Designing a nanobody against a bacterial DUF4019 domain-containing protein

The target was a DUF4019 domain-containing protein from bacteria: MKKYYIYWLLIIACGLSACGKPSSSHAEQEKAATDAALAWLALIDKGSYKESWEQSAVPFKNSLTPEKWAEMVKPVRAPLGKVESREVRNRDYMTELPGAPKGEYVIIQFKTQFENKKDAIETVTPMLEDGKWKVSGYFIK

The starting nanobody, numbered sequentially along its chain like the target, was: QVQLVESGGGLVQAGGSLRLSCAASGFTYDIPYMYWYRQAPGKEREWVAAIGDFIFGTEYADSVKGRFTISRDNAKNTVYLQMNSLKPEDTAVYYCYVIQGGKYWGQGTQVTVSA

In silico complex, binder last:
């Protein structure tokens, strides 16, 4: 016959959560903006350049036509081949981004390896627009 | 080490011109947005001009529109501010500002516009 024994050892050490505290006061916004950036980049990755324009924020759409956007981005992205890896390197939450309305922005830099370029940096800048994060800027070098 | 070094400040008469430069070094990646700010004595630091990617281009505070022109040389990681038709109200310390994995300020360069 097995005996039951009940012991409660409740040890709440001050260091369990305090030592690993997240430093970002904007972690939820940064996460949501990152998810939006990755969804948008998936359109770019598969060559859906006009759809990437359609899914962009209004300031982006007001700056150029879908045709002009495709003409500018295709020669830059198509030769790079498939994405092998893409990792967030940094995120900077902003409430002021010059040249854009006051609001919420996240400047996200990815370290990206492509088939034909191993050291690329992609910069994607989502902005909060009507409760949704939408891309307002893209650079690659 | 990341550095932002402004230059080109000085004393100029009202109606004159100056060209400020800010050389950025120690950044591993391309700098997406570069800014000029200024701080007059007894005032808070204020935004003056910005330059970014092609979708934002350049933007200016209302007080300097039509007189100031921001530009950049990506090969040198340098941003410029051409200041024309200067007024005594433009007297300030001018700062370069960059965001890339943190917020970075230059040391500032003094611009003094005499009446």
């Amino acid at each position: 016959m097995k005996k039951y024994y009940i012991y409660w050892l409740l040890i709440i050490a001050c260091g369990l959560s305090a030592c690993g505290k997240p430093s970002s006061s904007h972690a939820e916004q940064e996460k949501a903006a990152t998810d939006a950036a990755l969804a948008w980049l998936a359109l770019i990755d598969k060559g859906s350049y006009k759809e990437s324009w359609e899914q962009s924020a209004v300031p982006f759409k007001n700056s150029l036509t879908p045709e002009k956007w495709a003409e500018m981005v295709k020669p830059v992205r198509a030769p790079l081949g498939k994405v092998e890896s893409r990792e967030v390197r940094n995120r900077d939450y902003m409430t002021e981004l010059p040249g854009a309305p006051k609001g919420e922005y996240v400047i996200i830099q990815f370290k990206t390896q492509f088939e034909n370029k191993k050291d690329a940096i992609e910069t994607v800048t989502p902005m909060l627009e009507d409760g949704k994060w939408k891309v307002s800027g893209y650079f690659i070098k | 080490q990341v550095q932002l070094v402004e230059s080109g400040g000085g004393l100029v008469q009202a109606g004159g011109s100056l060209r400020l430069s800010c050389a950025a070094s120690g950044f591993t990646y391309d700098i997406p947005y570069m800014y000029w700010y200024r701080q007059a004595p007894g005032k808070e630091r204020e935004w003056v001009a910005a330059i970014g990617d092609f979708i934002f281009g350049t933007e200016y505070a209302d007080s300097v529109k039509g007189r100031f022109t921001i530009s950049r040389d990506n090969a040198k990681n340098t941003v410029y501010l051409q200041m024309n038709s200067l007024k005594p109200e433009d007297t300030a310390v001018y700062y370069c500002y960059v965001i890339q994995g943190g917020k970075y300020w230059g040391q500032g360069t003094q611009v003094t516009v005499s009446a």

All structures and binding outcomes here were computed predictions, and none was checked by experiment.

Mutant 1. Changing the binder's Tyr33 to Asn, in CDR1, was predicted to reduce affinity. In the starting design, the tyrosine lay against the target's Ile107 and hydrogen-bonded to its Thr125. The mutant could not be placed on the target with confidence, so there were no new contacts to compare. Asparagine can form hydrogen bonds, but it probably lacked the reach and nonpolar surface to serve these strand residues. The starting design remained the incumbent.

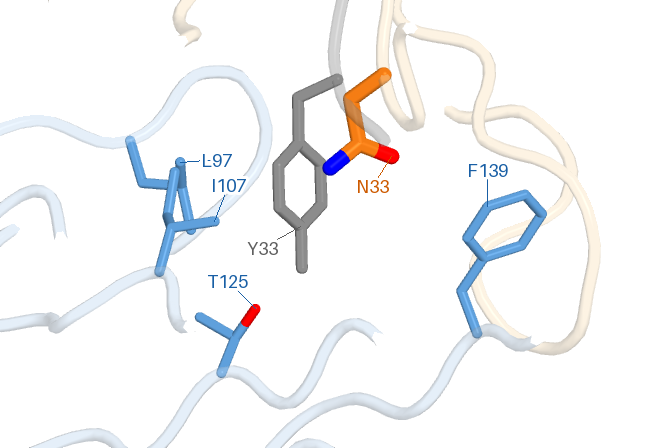
Binder Tyr33 to Asn near target Leu97, Ile107, Thr125 and Phe139, with the old side chain gray, the new one orange and the target's residues blue. Here and below, any dashes link polar atoms that lie close in one sampled model; a bond that most other predictions lack is treated as absent in the text.

Mutant 2. Changing the binder's Tyr35 to Phe, in CDR1, reinforced the modelled interaction. Both rings rested on Pro98 in a target loop, and the binder's Pro32 gained contact with the target's Ile107. The tyrosine hydroxyl had shown no hydrogen bond to the target, so removing it may have given the proline a better nonpolar neighbor at little cost. This mutant became the incumbent.

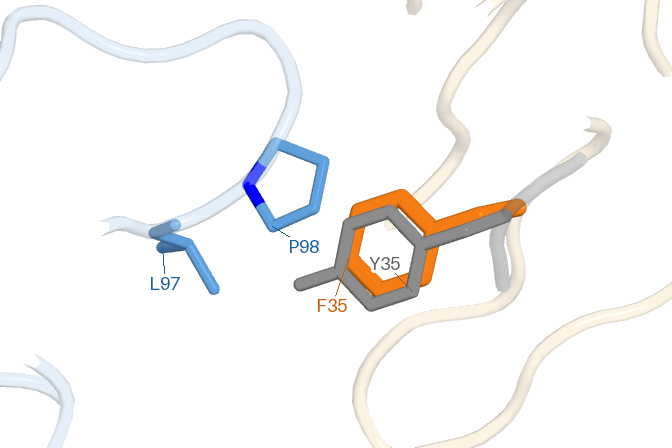
Binder Tyr35 to Phe beside target Leu97 and Pro98.

Mutant 3. With the binder's Gly101 changed to Ala, in CDR3, predicted binding was about maintained. The backbone hydrogen bond to the target's Asp92 survived, and the alanine added contact with the target's Asn90. Next door, the binder's Gln100 gained a hydrogen bond to the target's Gln109. There was evidently room for a methyl group, but the additions brought no clear benefit, and the incumbent kept its glycine.

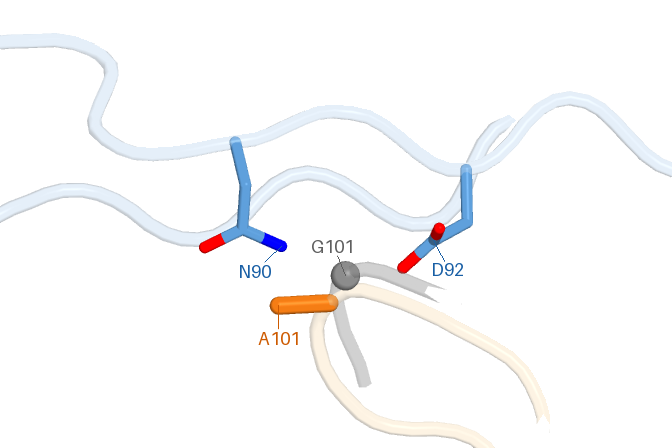
Binder Gly101 to Ala beside target Asn90 and Asp92.

Mutant 4. Next came the binder's Ile99 to Glu, in CDR3, which badly hurt predicted binding. The isoleucine had nestled against the target's Asp92, Met94 and Ile107, whereas the mutant yielded no reliable bound structure. Glutamate would have brought a negative charge to a largely nonpolar patch, close to an aspartate that was already negative. Burial of that charge and repulsion were both plausible causes, and the change was dropped.

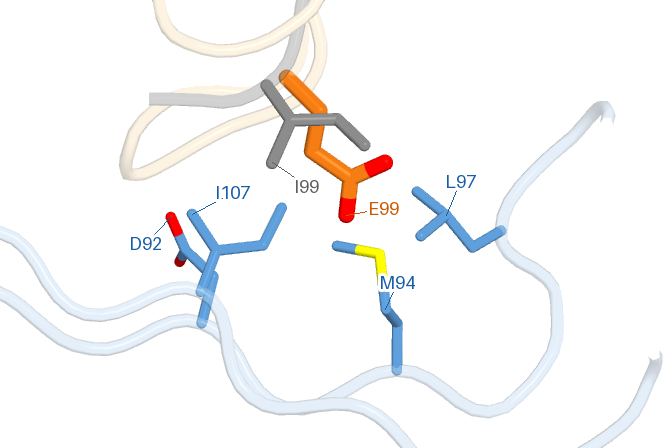
Binder Ile99 to Glu near target Asp92, Met94, Leu97 and Ile107.

Mutant 5. Under a pair of binder changes, Asp30 to Arg in CDR1 and Glu59 to Met in CDR2, predicted binding was better. Asp30 had formed a salt bridge with the target's Lys141. Arginine gave that up and leaned on the target's Phe139, while keeping the backbone hydrogen bond to the target's Gln109. Met59 settled against the target's Gly99, which the glutamate had only grazed, and the binder's Gln100 gained a hydrogen bond to Gln109. Better packing may have outweighed the lost salt bridge, though neither change could be credited alone. Both entered the incumbent.

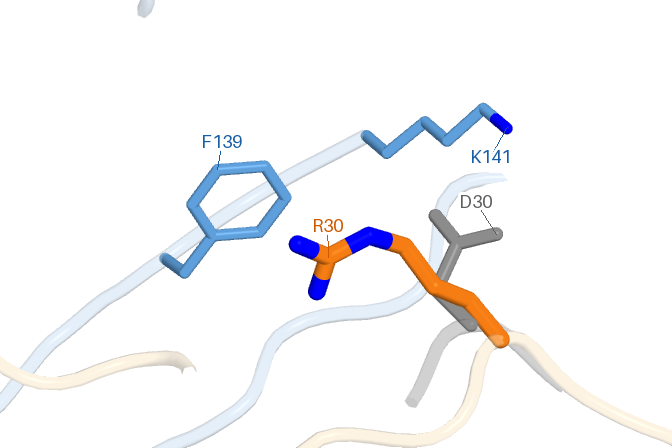
Binder Asp30 to Arg beside target Phe139 and Lys141.

Mutant 6. The outcome of changing the binder's Ile31 to Val, in CDR1, was a predicted loss of binding. Neither side chain made lasting contact with the target, so direct contacts did not explain it. The binder's Tyr33 did lose its contact with the target's Leu97, which suggested that the larger isoleucine might help hold CDR1 in shape. The incumbent stood.

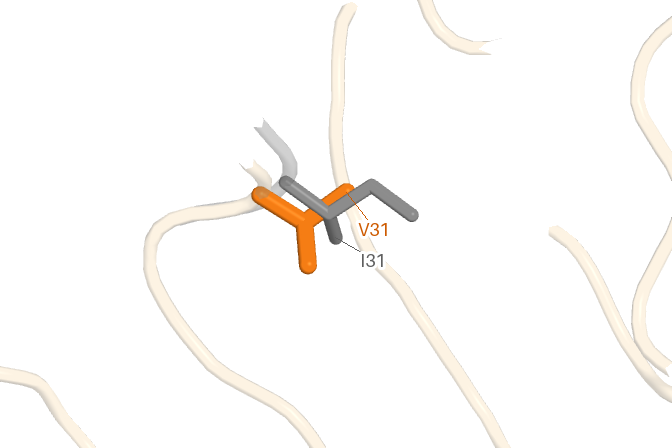
Binder Ile31 to Val, with no target residue close enough to be drawn.

Mutant 7. Changing the binder's Tyr33 to Phe in CDR1 together with Gly102 to Ser in CDR3 lowered the computed affinity. Phe33 still met the target's Leu97 and Ile107 but, lacking a hydroxyl, could not hydrogen-bond to its Thr125. Ser102 only brushed the target's Asp92, where glycine had made a backbone hydrogen bond. The binder's Ile99 also lost the target's Ile107, and the binder's Lys103 lost the target's Met94. Either change could have been responsible, and neither was kept.

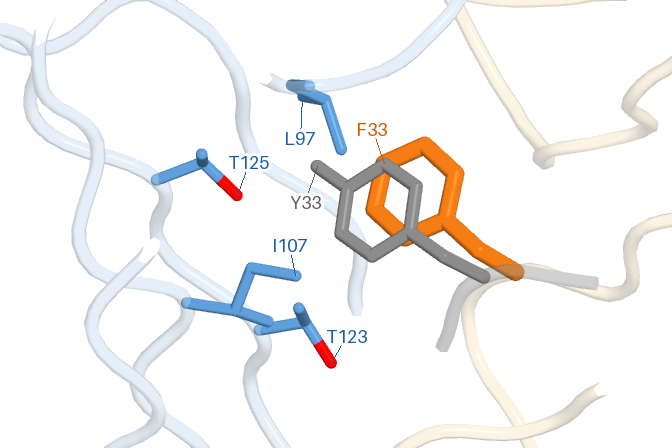
Binder Tyr33 to Phe near target Leu97, Ile107, Thr123 and Thr125.

Mutant 8. Changing the binder's Phe35 to Trp, in CDR1, severely undermined the predicted interaction. Tryptophan kept the contact with the target's Pro98, added a hydrogen bond to its backbone and reached the target's Leu97. Elsewhere, however, the binder's Pro32, Tyr33 and Lys103 came away from the target's Ile107, Leu97 and Met94, respectively. The larger ring may have gained its own contacts by displacing those of other residues. Phe35 stayed in the incumbent.

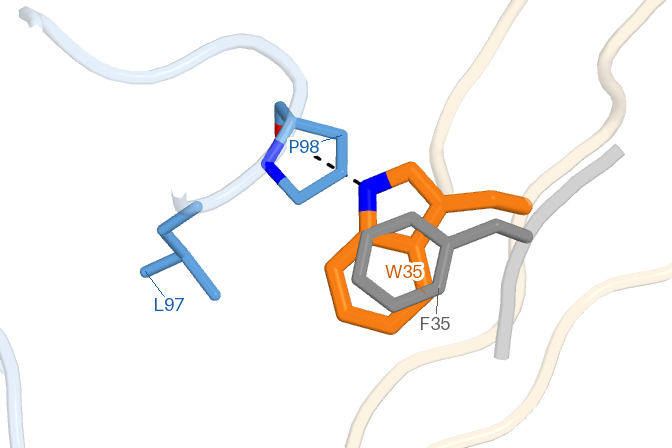
Binder Phe35 to Trp beside target Leu97 and Pro98.

Mutant 9. With the binder's Gly52 changed to Phe, in CDR2, binding was predicted to be enhanced. Glycine had made no stable contact, and the new ring just skimmed the target's Pro98, Gly99 and Ala100. The binder's Phe56 gained the target's Pro59. On the other hand, the binder's Pro32 and Tyr33 lost the target's Ile107 and Leu97, and its Arg30 moved near the target's Lys141, another positive charge. The ring may have filled spare space or steadied CDR2, but these mixed contacts left the reason uncertain. This mutant became the incumbent.

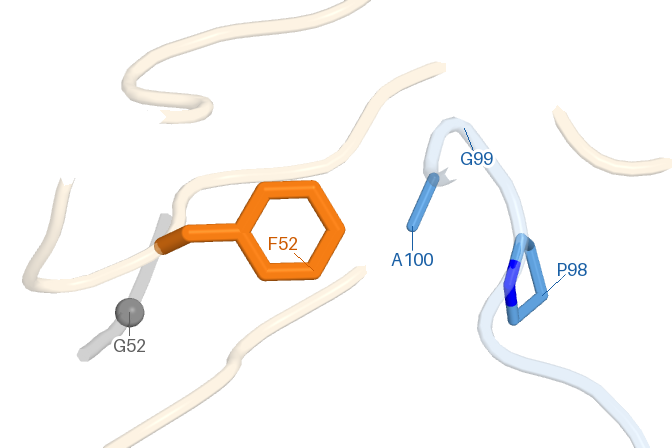
Binder Gly52 to Phe near target Pro98, Gly99 and Ala100.

Mutant 10. Then came the binder's Tyr29 to Phe, in CDR1, which greatly weakened predicted binding. Both rings lay against the target's Arg89 and Ile121, and the only contact lost was between the binder's Ile55 and the target's Leu64. The contacts did not account for so large an effect. Removing a tyrosine hydroxyl had been favored at binder position 35, but that lesson did not transfer here, and Tyr29 was retained.

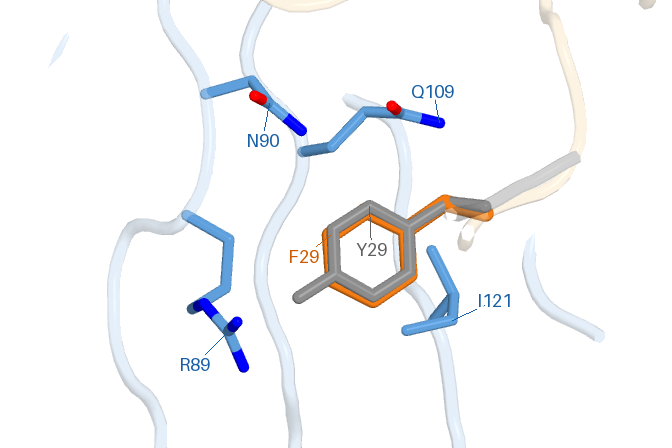
Binder Tyr29 to Phe near target Arg89, Asn90, Gln109 and Ile121.

Mutant 11. Under the change of the binder's Phe56 to Val, in CDR2, modelled binding was far worse. Phenylalanine had spanned Pro59 on a target helix and Ala100 and Pro101 on a target loop. Valine merely grazed the target's Ser63, apparently too short to bridge that space. The binder's Arg30 no longer sat close to the target's Lys141, but any relief of repulsion did not make up the loss. The incumbent was unchanged.

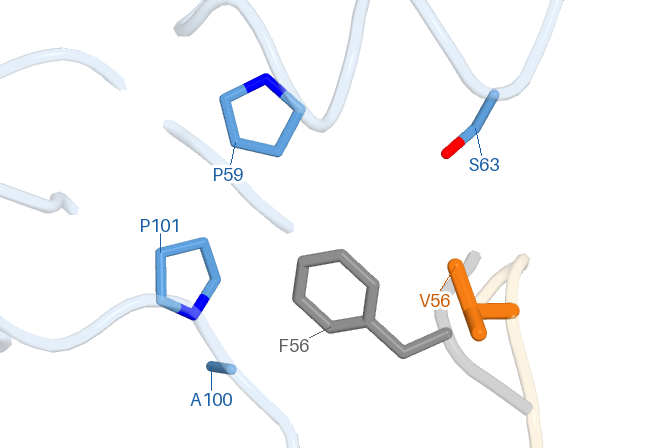
Binder Phe56 to Val near target Pro59, Ser63, Ala100 and Pro101.

Mutant 12. The outcome of changing the binder's Gln100 to Ser, in CDR3, was a large loss of predicted binding. Glutamine had hydrogen-bonded to the target's Gln109, while serine made only glancing contact with that residue and the target's Asp92. Being polar was not enough: the position seemed to need a side chain of the right length and geometry to form the bond. Gln100 stayed.

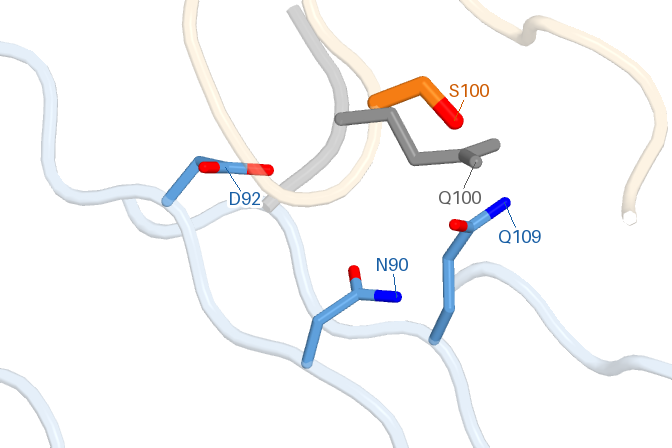
Binder Gln100 to Ser near target Asn90, Asp92 and Gln109.

Mutant 13. Changing the binder's Ile55 to Leu, in CDR2, was roughly neutral for predicted affinity. Leucine kept the target's Phe60 and Ser63 and traded its Leu64 for its Pro59, while the binder's Phe52 settled onto the target's Ala100. This helical patch appeared to accept either branching pattern in a nonpolar side chain of this size. With no clear gain, the incumbent kept Ile55.

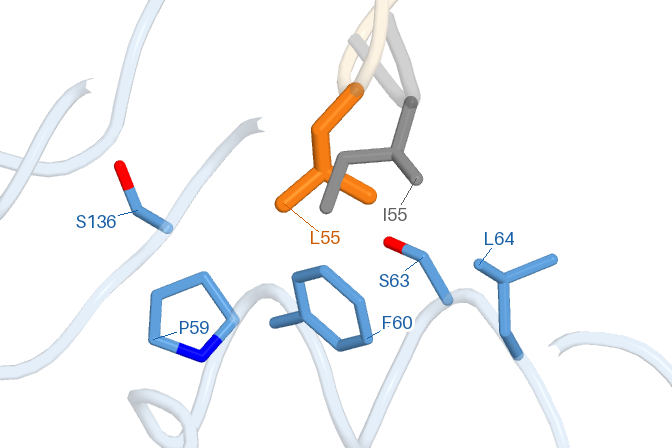
Binder Ile55 to Leu near target Pro59, Phe60, Ser63 and Leu64.

Mutant 14. Changing the binder's Phe56 to Trp, in CDR2, left the modelled interaction about as strong as before. Tryptophan held on to the target's Ala100 and Pro101 and gave up its Pro59. It also reached the target's Tyr105 and Ser136 and hydrogen-bonded to its Ser63, while the binder's Tyr33 regained the target's Leu97. A large aromatic ring seemed to supply what valine could not, but the extra contacts offered no advantage over the incumbent, which kept Phe56.

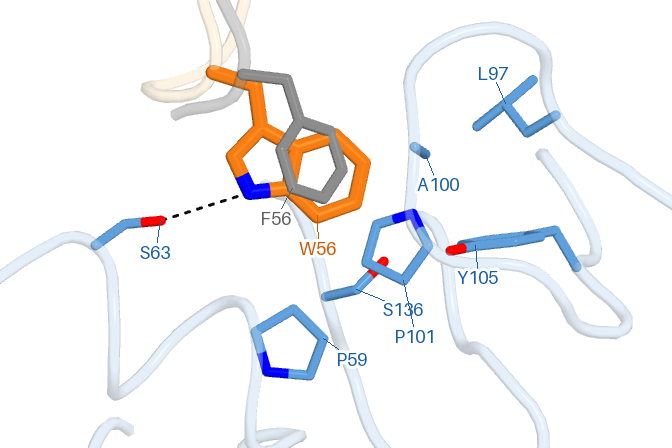
Binder Phe56 to Trp near target Pro59, Ser63, Ala100, Pro101, Tyr105 and Ser136.

Mutant 15. With the binder's Tyr33 changed to Thr in CDR1 and Phe56 to Leu in CDR2, predicted binding was sharply reduced, and no dependable complex emerged. Tyr33 had contacted the target's Ile107 and hydrogen-bonded to its Thr125, while Phe56 had covered its Pro59, Ala100 and Pro101. The result fitted the earlier losses with smaller side chains at both positions, although the blame could not be divided. Both changes were discarded.

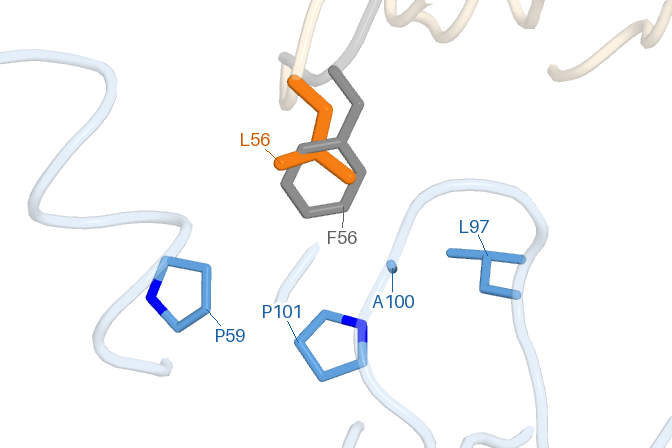
Binder Phe56 to Leu near target Pro59, Leu97, Ala100 and Pro101.

Mutant 16. Changing the binder's Gln100 to Tyr, in CDR3, hurt predicted binding greatly. The ring rested against the target's Gln109 without the glutamine's hydrogen bond. The binder's Gly102 lost its backbone bond to the target's Asp92, its Ile55 left the target's Ser63, and its Arg30 moved away from the target's Lys141. Bulk may have shifted the pose, but the loss shared with the serine mutant was the bond to Gln109. The incumbent stood.

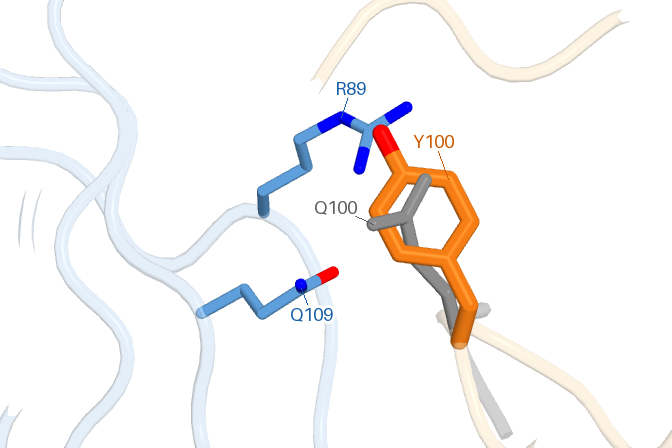
Binder Gln100 to Tyr near target Arg89 and Gln109, with the old binder laid onto the new pose.

The best design overall was mutant 9, which carried Asp30 to Arg, Tyr35 to Phe, Gly52 to Phe and Glu59 to Met. It was predicted to bind far better than the starting design, with moderate confidence in its modelled interface.

Its sequence was: QVQLVESGGGLVQAGGSLRLSCAASGFTYRIPYMFWYRQAPGKEREWVAAIFDFIFGTMYADSVKGRFTISRDNAKNTVYLQMNSLKPEDTAVYYCYVIQGGKYWGQGTQVTVSA

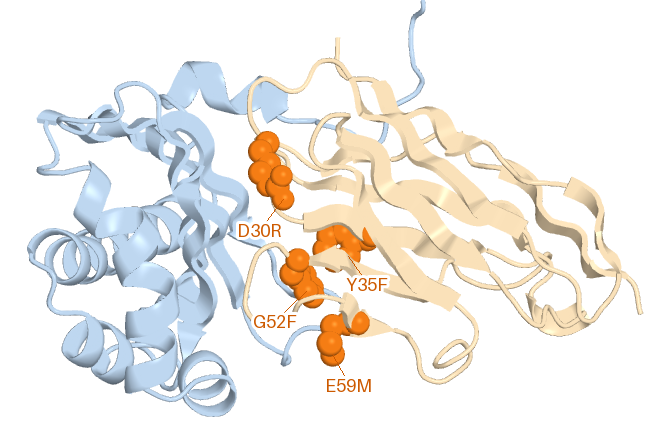
The whole final complex, with the target pale blue, the binder pale orange and the side chains that differ from the start as orange spheres.

On the target's strands, the predictions favored a binder with Tyr29 against Arg89 and Ile121, Tyr33 against Ile107 and bonded to Thr125, and nonpolar Ile99 against Met94 and Ile107. They also favored the binder's Gln100 bonded to the target's Gln109, with a CDR3 backbone at 101 and 102 able to bond to the target's Asp92.

Along the target's loop from Pro98 to Pro101, the predictions favored Phe at binder positions 35 and 52, and Phe or Trp at 56. The binder's Met59 was favored there as well, though tested only together with Arg30. The target's helical patch around Phe60 accepted Ile or Leu at binder position 55 and also held the binder's Phe54, which was never varied.

The predictions argued against a negative charge at binder position 99, small side chains at 33 or 56, Trp at 35, Ser or Tyr at 100, and even modest trimming of Tyr29 or Ile31. Overall, they favored well-fitted nonpolar and aromatic side chains that left the hydrogen bonds to the target's strands intact.